The target is the eukaryotic large ribosomal subunit protein eL38.

Target sequence: MNRIEEIKDFLLTARRKDAKSVKIKKNKNNVKFKVRCSKYLYTLVITDKEKAEKLKQSLPPGDLEEQKALVCSRLV

Starting antibody Fv: VH: QVQLVQSGAEVKKPGSSVKVSCKASGGTFSRSYFHWVRQAPGQGLEWIGRIYPSKGSTNYNQKFKGRATITADKSTSTAYMELSSLRSEDTAVYYCARSAGGDISELDYWGQGTLVTVSS VL: QIQLTQSPSSLSASVGDRVTITCSASSSILFIYWYQQKPGKAPKAWIYYSDTLQSGVPSRFSGSGSGTDYTLTISSLQPEDFATYYCQQHYGNLWTFGGGTKVEIK

A model of the two together, with the target as the first chain:
């Protein structure tokens, strides 16, 4: 599992042509945003709950609402 | 490469409606967001709203709720914006613009703009 | 809703000058986006995620900032940089533009 430290780098990863889905997991002390690419699952961990909510509210709703693997629209 | 081509200029009377089209080519229409942004003469940019054609879901600037209707036709890769109850202050260039789906993206492709003039 | 205030509204500078444009948000945001618009033309995406240049944007342009305060800087102004620059943000699917900064060359 590859860990991403910055929101910008997570978003750049989600822009990759091989990005497939994004999932969000809320834990007691953090929120994890995960992007599945062809080879690896990349994880961003955010401990600031306000910043995590801003990111969640800014992502396209379709990519966040599905409980299983999502197809990211990337593109062109 | 993505291209957005808009319908031609329109002259309208107060109280009427206008519907501007935006045909997209070279990209994935249904999985991109299409926005409408207007610019009155000598003024700044004003966001009207956007549509996600895959789901038909829309979001509007509150200023235009009740007057603006944004639609999309996936079979022709065309987005539409209709503005009703036109007033002289609606005179502006209306742009369509795209943002990529899948992240919080910029407006990376813009149409050429459509001048709508509202006068009696 | 988040308001963006650009400063200055216009400026005149000479070729070769360093130019700085500011954009202040009424509350903290994740990213600012910048657009360049020349008269009679549609805006072009210029800088995204606060500091990342769009493809084809000259390296004399840079973006910086976080929280509420953001800047666009041109390190050595060129004649082709004569344009209006807009900042933009979006949160909760509400898109807001700043009022614009018109850059004129003396």
């Amino acid at each position: 599992m590859n860990r991403i430290e910055e929101i910008k780098d997570f978003l750049l990863t989600a822009r990759r042509k091989d990005a497939k889905s994004v999932k969000i997991k809320k834990n007691k002390n953090n929120v994890k945003f995960k992007v599945r690419c062809s080879k690896y699952l990349y994880t961003l961990v955010i401990t600031d709950k306000e910043k995590a909510e801003k990111l969640k509210q800014s992502l396209p709703p379709g990519d966040l609402e599905e409980q299983k693997a999502l197809v990211c629209s990337r593109l062109v | 490469q993505v291209q957005l081509v808009q319908s031609g200029a329109e002259v309208k009377k107060p109280g009427s409606s206008v519907k501007v089209s935006c045909k997209a080519s070279g990209g994935t229409f249904s999985r991109s967001y299409f926005h409408w942004v207007r610019q009155a003469p000598g003024q700044g940019l004003e966001w009207i709203g956007r549509i996600y054609p895959s789901k038909g879901s829309t979001n509007y600037n509150q200023k235009f709720k009740g007057r603006a209707t944004i639609t999309a036709d996936k079979s022709t890769s065309t987005a539409y914006m209709e503005l009703s109850s036109l007033r002289s202050e609606d005179t502006a260039v209306y742009y369509c613009a795209r943002s990529a789906g899948g992240d919080i993206s910029e407006l990376d492709y813009w149409g050429q703009g459509t001048l709508v003039t509202v006068s009696s | 809703q988040i308001q963006l205030t650009q400063s200055p509204s216009s400026l005149s500078a000479s070729v070769g000058d360093r130019v700085t444009i500011t954009c202040s948000a009424s509350s903290s945001i994740l990213f600012i986006y910048w657009y360049q618009q020349k008269p009679g033309k549609a805006p072009k995406a210029w800088i995204y995620y606060s500091d990342t240049l769009q493809s084809g944007v000259p390296s004399r342009f840079s973006g910086s900032g976080s929280g509420t305060d953001y800047t666009l800087t041109i390190s050595s102004l060129q004649p082709e940089d004569f344009a209006t620059y807009y900042c933009q943000q979006h949160y909760g699917n509400l898109w807001t533009f700043g009022g614009g900064t018109k850059v004129e060359i003396k």

All structures and effects described here are predictions from a model, and none has been checked by experiment.

## Variant 1: L:G92→Y

The first substitution is L:G92→Y, in CDR-L3 (H: and L: mark the heavy and light chains, target residues have no prefix, and each chain is numbered sequentially). The glycine only grazes Q57. Relative to the template, meaning the best design so far, the change is computed to be unfavorable. The tyrosine does rest against Q57, so the contacts alone do not explain the loss; the loop may need glycine's backbone freedom.

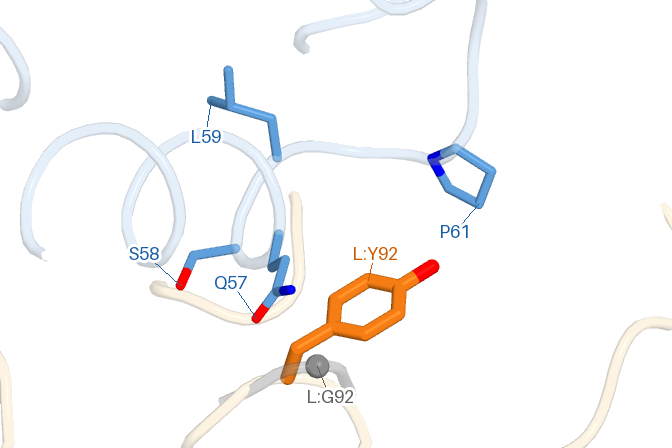
L:G92→Y beside Q57, S58, L59 and P61, with the old side chain in gray, the new one in orange and target residues in blue. Here and below, any dashes link polar atoms that lie close in one sampled model; a bond that most other predictions lack is treated as absent in the text.

## Variant 2: H:I104→H

In CDR-H3, H:I104→H replaces an isoleucine lying against L11 and S58. The result is computed to be unfavorable. Histidine keeps both neighbors and also reaches L55, but burying a polar ring among leucines may cost more than the added contact returns.

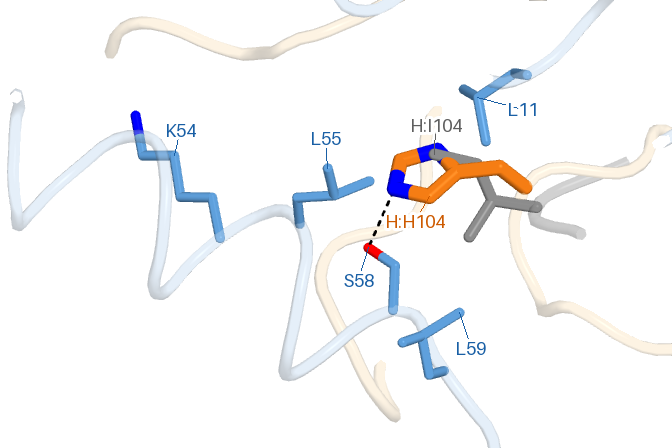
H:I104→H among L11, K54, L55, S58 and L59.

## Variant 3: H:Y33→I

H:Y33→I removes a CDR-H1 ring that sits against P60. It is computed to be neutral, and the template stays. The isoleucine meets L70 instead, while H:I104 picks up L59, so one set of nonpolar contacts may simply offset another.

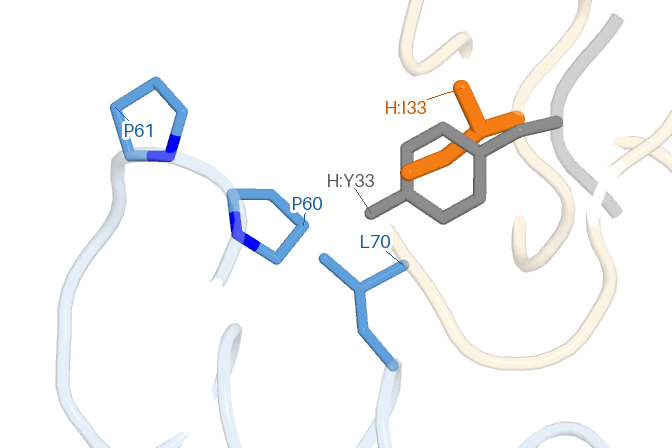
H:Y33→I with P60, P61 and L70.

## Variant 4: H:G27→W + H:Y33→M + H:K55→N

In CDR-H1, H:G27 skims V76 and H:Y33 leans on P60, while H:K55 in CDR-H2 has no lasting partner. Replacing all three makes no clear computed difference, and none is kept. Methionine preserves the P60 contact, and tryptophan remains at the fringe of V76. Hydrogen bonds form from H:N55 to E66 and between the backbones of H:D103 and S58, perhaps gaining little over the bonds to water they replace.

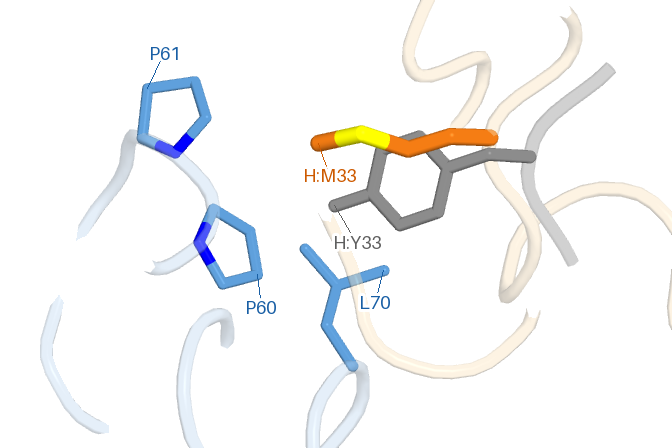
H:Y33→M with P60, P61 and L70.

## Variant 5: H:G26→H + L:Y49→R + L:Y91→G

H:G26 in CDR-H1 brushes V76, and L:Y91 in CDR-L3 lies against K54 and Q57. L:Y49 in CDR-L2 spans K8, L11, L12 and R15, and hydrogen-bonds to R15. Together, the substitutions are computed to be strongly unfavorable.

The model can no longer place the antibody reliably, so there are no new contacts to read. Losing both aromatic rings and bringing a positive charge toward K8 and R15 are plausible causes that this variant cannot separate.

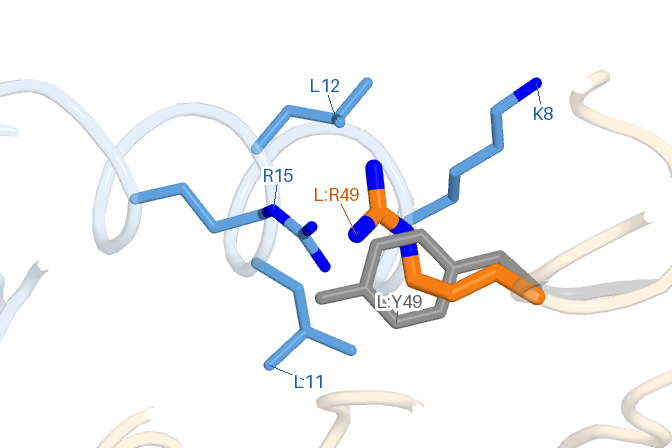
L:Y49→R overlaid on the template's pose, with K8, L11, L12 and R15.

## Variant 6: L:Y49→T

L:Y49→T changes only the tyrosine covering K8, L11, L12 and R15. Even alone, it is computed to be strongly unfavorable, and again no dependable binding mode emerges. Threonine has a hydroxyl but is probably too short to bridge successive turns of this target helix. Losing the tyrosine could therefore account for much of the previous result too.

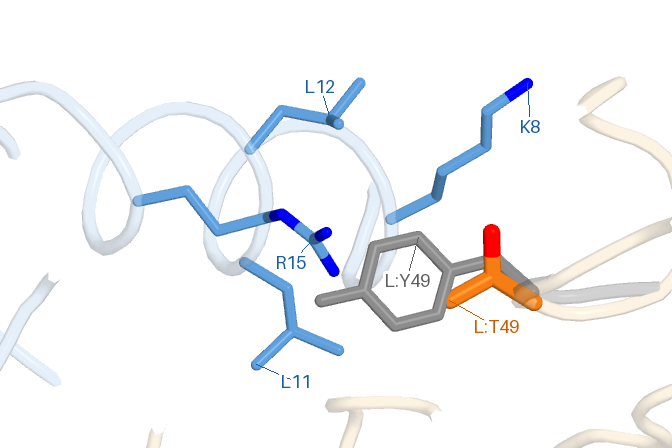
L:Y49→T overlaid on the template's pose, with K8, L11, L12 and R15.

## Variant 7: H:R98→M

At the base of CDR-H3, H:R98→M replaces an arginine in marginal contact with L75. The computed effect is unfavorable. Methionine makes no stable target contact, the antibody shifts, and H:S105 gains a hydrogen bond to R15. The arginine may matter mainly as a support for the loop.

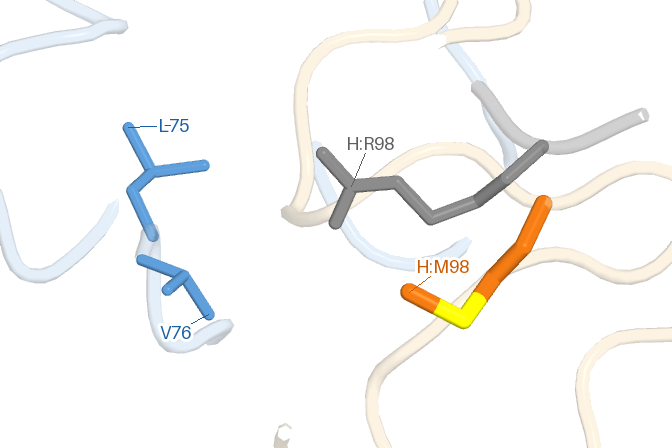
H:R98→M near L75 and V76.

## Variant 8: H:I104→F + L:L30→K + L:Y48→F

H:I104 touches L11 and S58, L:L30 in CDR-L1 nestles against I7 and L55, and the framework residue L:Y48 flanks R15. This combination is computed to be unfavorable.

In a shifted pose, H:F104 adds K54, L55 and a backbone hydrogen bond to S58, while L:F48 stays against R15. However, L:K30 retains only I7, and L:F31 loses its own I7 contact. Poorer nonpolar packing by CDR-L1 may outweigh the gains, though no single substitution can be blamed.

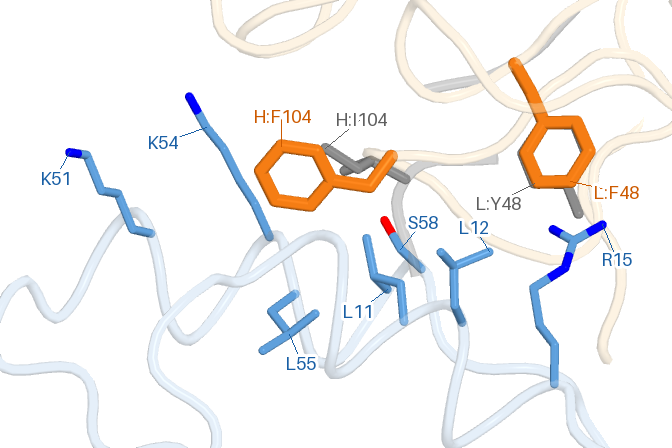
H:I104→F + L:Y48→F near L11, R15, K54, L55 and S58, with the template overlaid on the new pose.

## Variant 9: L:Y48→R

L:Y48→R exchanges the ring beside R15 for a positive side chain, a change computed to be unfavorable. The two arginines end up close together, the pose moves, and L:Y49 loses its hydrogen bond to R15. Charge repulsion is the likely cause, and a new hydrogen bond from H:K55 to the G62 backbone does not appear to compensate.

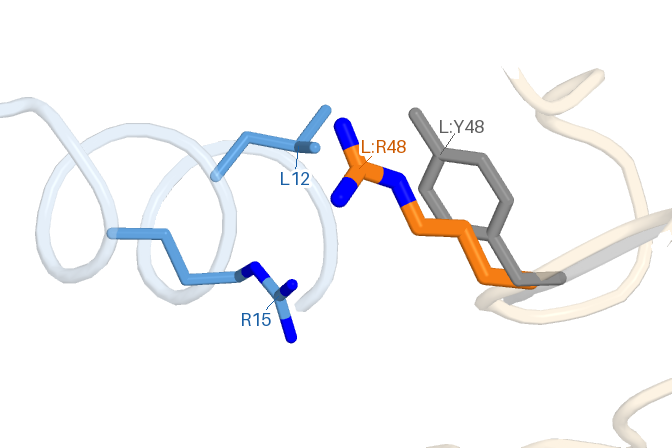
L:Y48→R with L12 and R15.

## Variant 10: L:Y48→Q + L:D51→P + L:Y91→V

Here L:Y48 borders R15, L:D51 in CDR-L2 forms a salt bridge with K8, and L:Y91 covers K54 and Q57. Their joint replacement is computed to be highly unfavorable, leaving the antibody's placement uncertain. Lost aromatic surface, the missing salt bridge and proline's constraint on the backbone could each contribute.

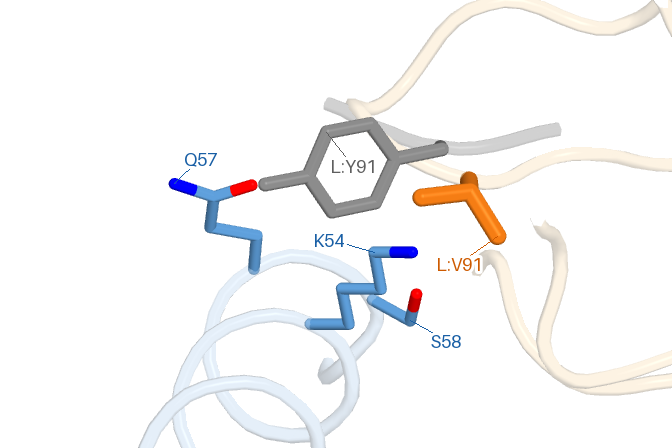
L:Y91→V with K54, Q57 and S58.

## Variant 11: H:G102→L

H:G102→L adds a side chain at a CDR-H3 position that has no persistent contact with the target. The substitution is computed to be favorable, and this variant becomes the template.

Leucine settles against A19 and the strand residues K20, S21 and V22. As the pose adjusts, H:R31 forms a salt bridge with D63, H:Y33 hydrogen-bonds to the G62 backbone, and H:Y52 meets G62. The gain probably comes from burying a nonpolar side chain against surface that glycine could not reach, perhaps helped by these other contacts.

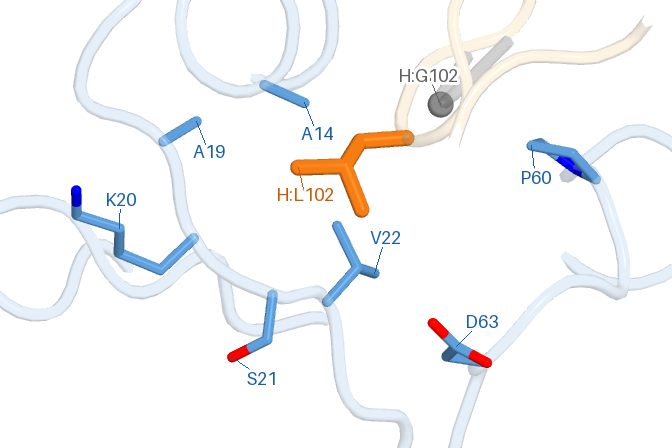
H:G102→L with A14, A19, K20, S21, V22, P60 and D63.

## Variant 12: H:I104→P + L:T52→K + L:W95→Y

In the new template, H:I104 contacts L11, S58 and L59, L:T52 in CDR-L2 hydrogen-bonds to K8, and L:W95 in CDR-L3 has no regular target partner. The set is computed to be favorable, so all three substitutions are carried forward with H:L102.

Proline rests on P60, lysine lies alongside K8, and L:Y95 still lacks a partner. With another shift in pose, H:L102 reaches A14, L:L30 engages I7, and L:Y49 gains a backbone hydrogen bond to K8. The contacts just acquired by H:R31, H:Y33 and H:Y52 disappear. Proline may stiffen CDR-H3 in a useful shape, but the credit belongs to the set.

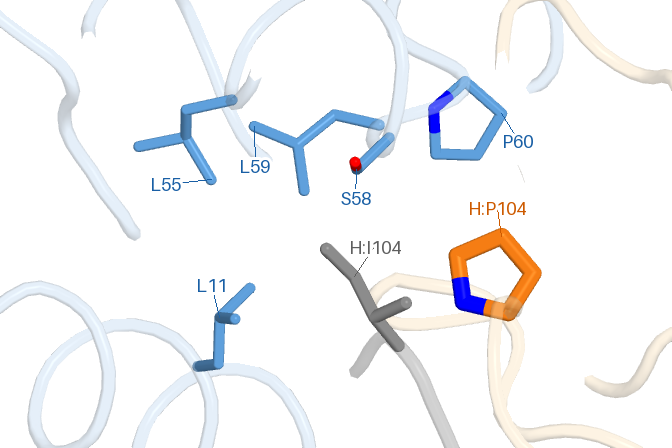
H:I104→P with L11, L55, S58, L59 and P60.

## Variant 13: H:F29→K

H:F29→K alters a CDR-H1 phenylalanine that makes no sustained target contact. Its computed effect is strongly unfavorable.

Lysine does not engage the target either, yet the pose changes. H:L102 gains a backbone hydrogen bond with A14 and H:D108 a salt bridge with R15, while L:L30 leaves I7, L:K52 leaves K8, and L:Y49 loses its hydrogen bond to R15. This phenylalanine usually points into the antibody's core, so a charge there may distort the loops from beneath.

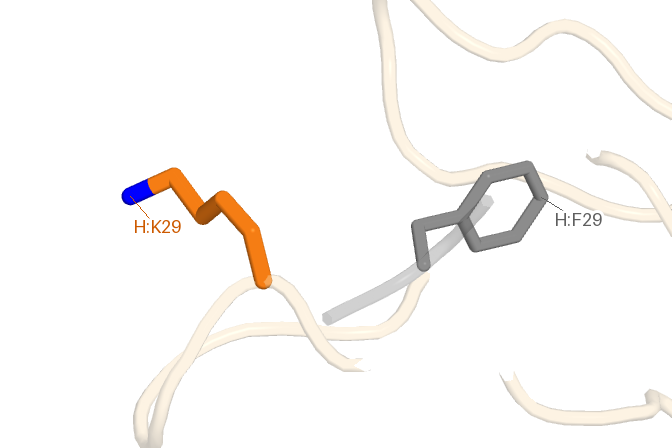
H:F29→K, with the template overlaid on the new pose and no target residue near enough to draw.

## Variant 14: H:S54→A + H:P104→V + L:I29→V

H:S54 in CDR-H2 and L:I29 in CDR-L1 make only glancing contact with L70 and K54, respectively, while H:P104 sits on P60. This variant is computed to be strongly unfavorable.

Alanine has no stable contact, and L:V29 still skims K54. H:V104 lies along S58, L59 and P60, with a backbone hydrogen bond to S58. Around it, H:Y33 moves from P60 to P61, H:Y52 also meets P61, H:L102 trades S21 for P60, and H:D103 loses L11. A rearranged CDR-H3 or weaker support beneath CDR-L1 might explain the loss.

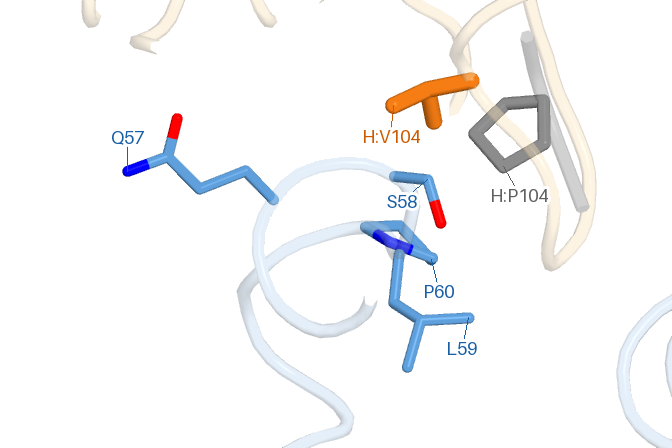
H:P104→V with Q57, S58, L59 and P60.

## Variant 15: H:K55→S

H:K55→S shortens a lysine that now hydrogen-bonds to the G62 backbone. The outcome is computed to be neutral, leaving the template unchanged. Serine holds no target contact, which suggests that the bond contributes little.

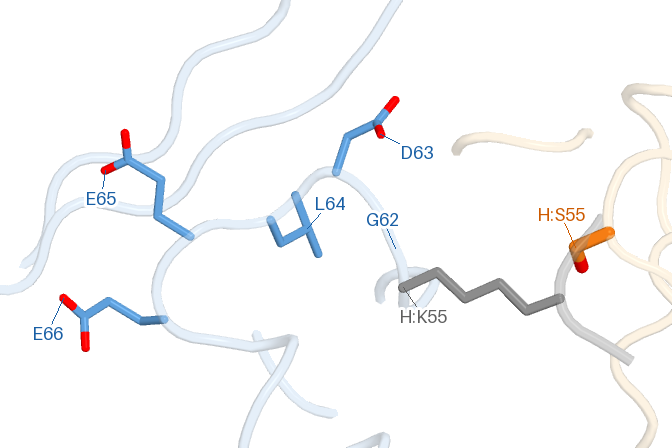
H:K55→S beside target residues G62 to E66.

## Variant 16: H:E106→D + L:L30→Y + L:Y48→H

H:E106 in CDR-H3 forms a salt bridge with R15, L:Y48 lies against that same arginine, and L:L30 touches I7, K54 and L55. Changing them together is computed to be highly unfavorable.

Neither H:D106 nor L:H48 stays in contact with the target. In the altered pose, L:Y30 covers I7, L11, K54 and S58, both L:S28 and L:Y91 gain contacts with K54, and L:F31 exchanges I7 for L12. H:D103 loses L11, and L:Y49 its backbone bond to K8. The shorter side chains may fail to reach R15, though the bulky tyrosine could also be displacing the antibody.

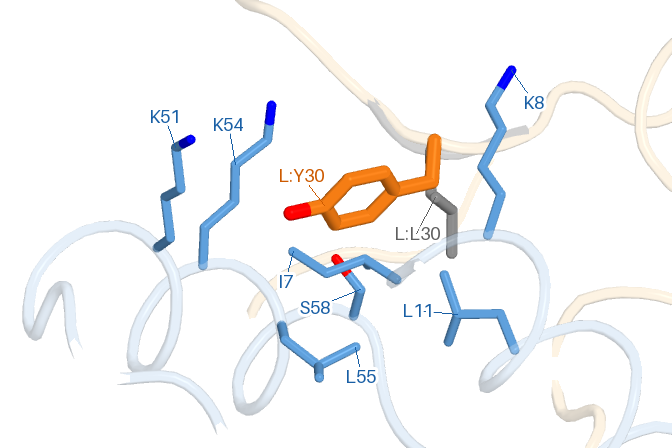
L:L30→Y near I7, L11, K54, L55 and S58, with the template overlaid on the new pose.

## Variant 17: H:K55→R

H:K55→R keeps the positive charge of the residue bonded to the G62 backbone. It is computed to be neither favorable nor unfavorable, and lysine stays. Arginine only brushes G62 and D63, again suggesting a tolerant, peripheral position.

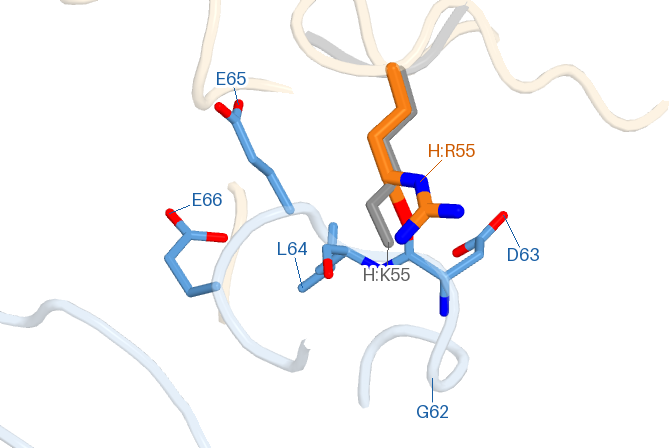
H:K55→R beside target residues G62 to E66.

## Variant 18: H:R31→L + H:E106→W + L:L30→D

H:R31 in CDR-H1 hydrogen-bonds to the K17 backbone, H:E106 pairs with R15, and L:L30 contacts I7, K54 and L55. The combined effect is computed to be strongly unfavorable, and the model settles on no trustworthy arrangement. Possible causes include the lost polar bonds, crowding by tryptophan and a carboxylate facing nonpolar I7 and L55.

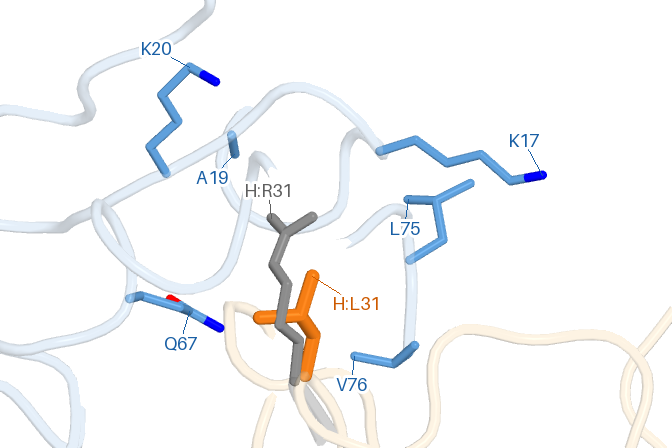
H:R31→L overlaid on the template's pose, with K17, A19, K20, Q67, L75 and V76.

## The resulting design

The best design overall is variant 12, which carries H:G102→L + H:I104→P + L:T52→K + L:W95→Y. It is computed to be far more favorable than the starting antibody, and its interface is modelled with confidence.

Final sequence: VH: QVQLVQSGAEVKKPGSSVKVSCKASGGTFSRSYFHWVRQAPGQGLEWIGRIYPSKGSTNYNQKFKGRATITADKSTSTAYMELSSLRSEDTAVYYCARSAGLDPSELDYWGQGTLVTVSS VL: QIQLTQSPSSLSASVGDRVTITCSASSSILFIYWYQQKPGKAPKAWIYYSDKLQSGVPSRFSGSGSGTDYTLTISSLQPEDFATYYCQQHYGNLYTFGGGTKVEIK

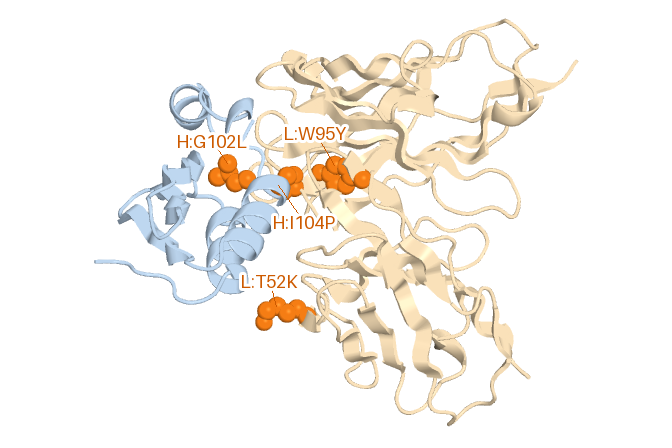
The whole final complex, with the target in pale blue, the antibody in pale orange and side chains that differ from the start as orange spheres.

The predictions favor a binder that meets the target helix bearing K8, L11, L12 and R15 with aromatic and acidic side chains. Tyrosine at L:49 has the clearest support, with another ring at L:48 beside R15. L:D51 pairs with K8, and H:D103 and H:E106 with R15, although none of these acids is changed in isolation. Nonpolar L:L30 and L:F31 cover the patch around I7, and glycine is preferred to tyrosine at L:92, whose backbone bonds to Q57.

In CDR-H3, the predictions favor leucine at H:102, reaching A14, the stretch from A19 to V22, and L64. Proline at H:104 is supported only in company with L:K52 and L:Y95. H:33 and H:55 tolerate the replacements tried, without benefit.

The predictions argue against a positive charge beside R15, a small residue at L:49, and the removal of likely loop supports such as H:F29 and H:R98. Charged residues at L:30 are also suspect, though they appear only in combinations. Extra contacts are not enough by themselves: the favored design adds nonpolar packing from CDR-H3 while preserving the network around K8 and R15.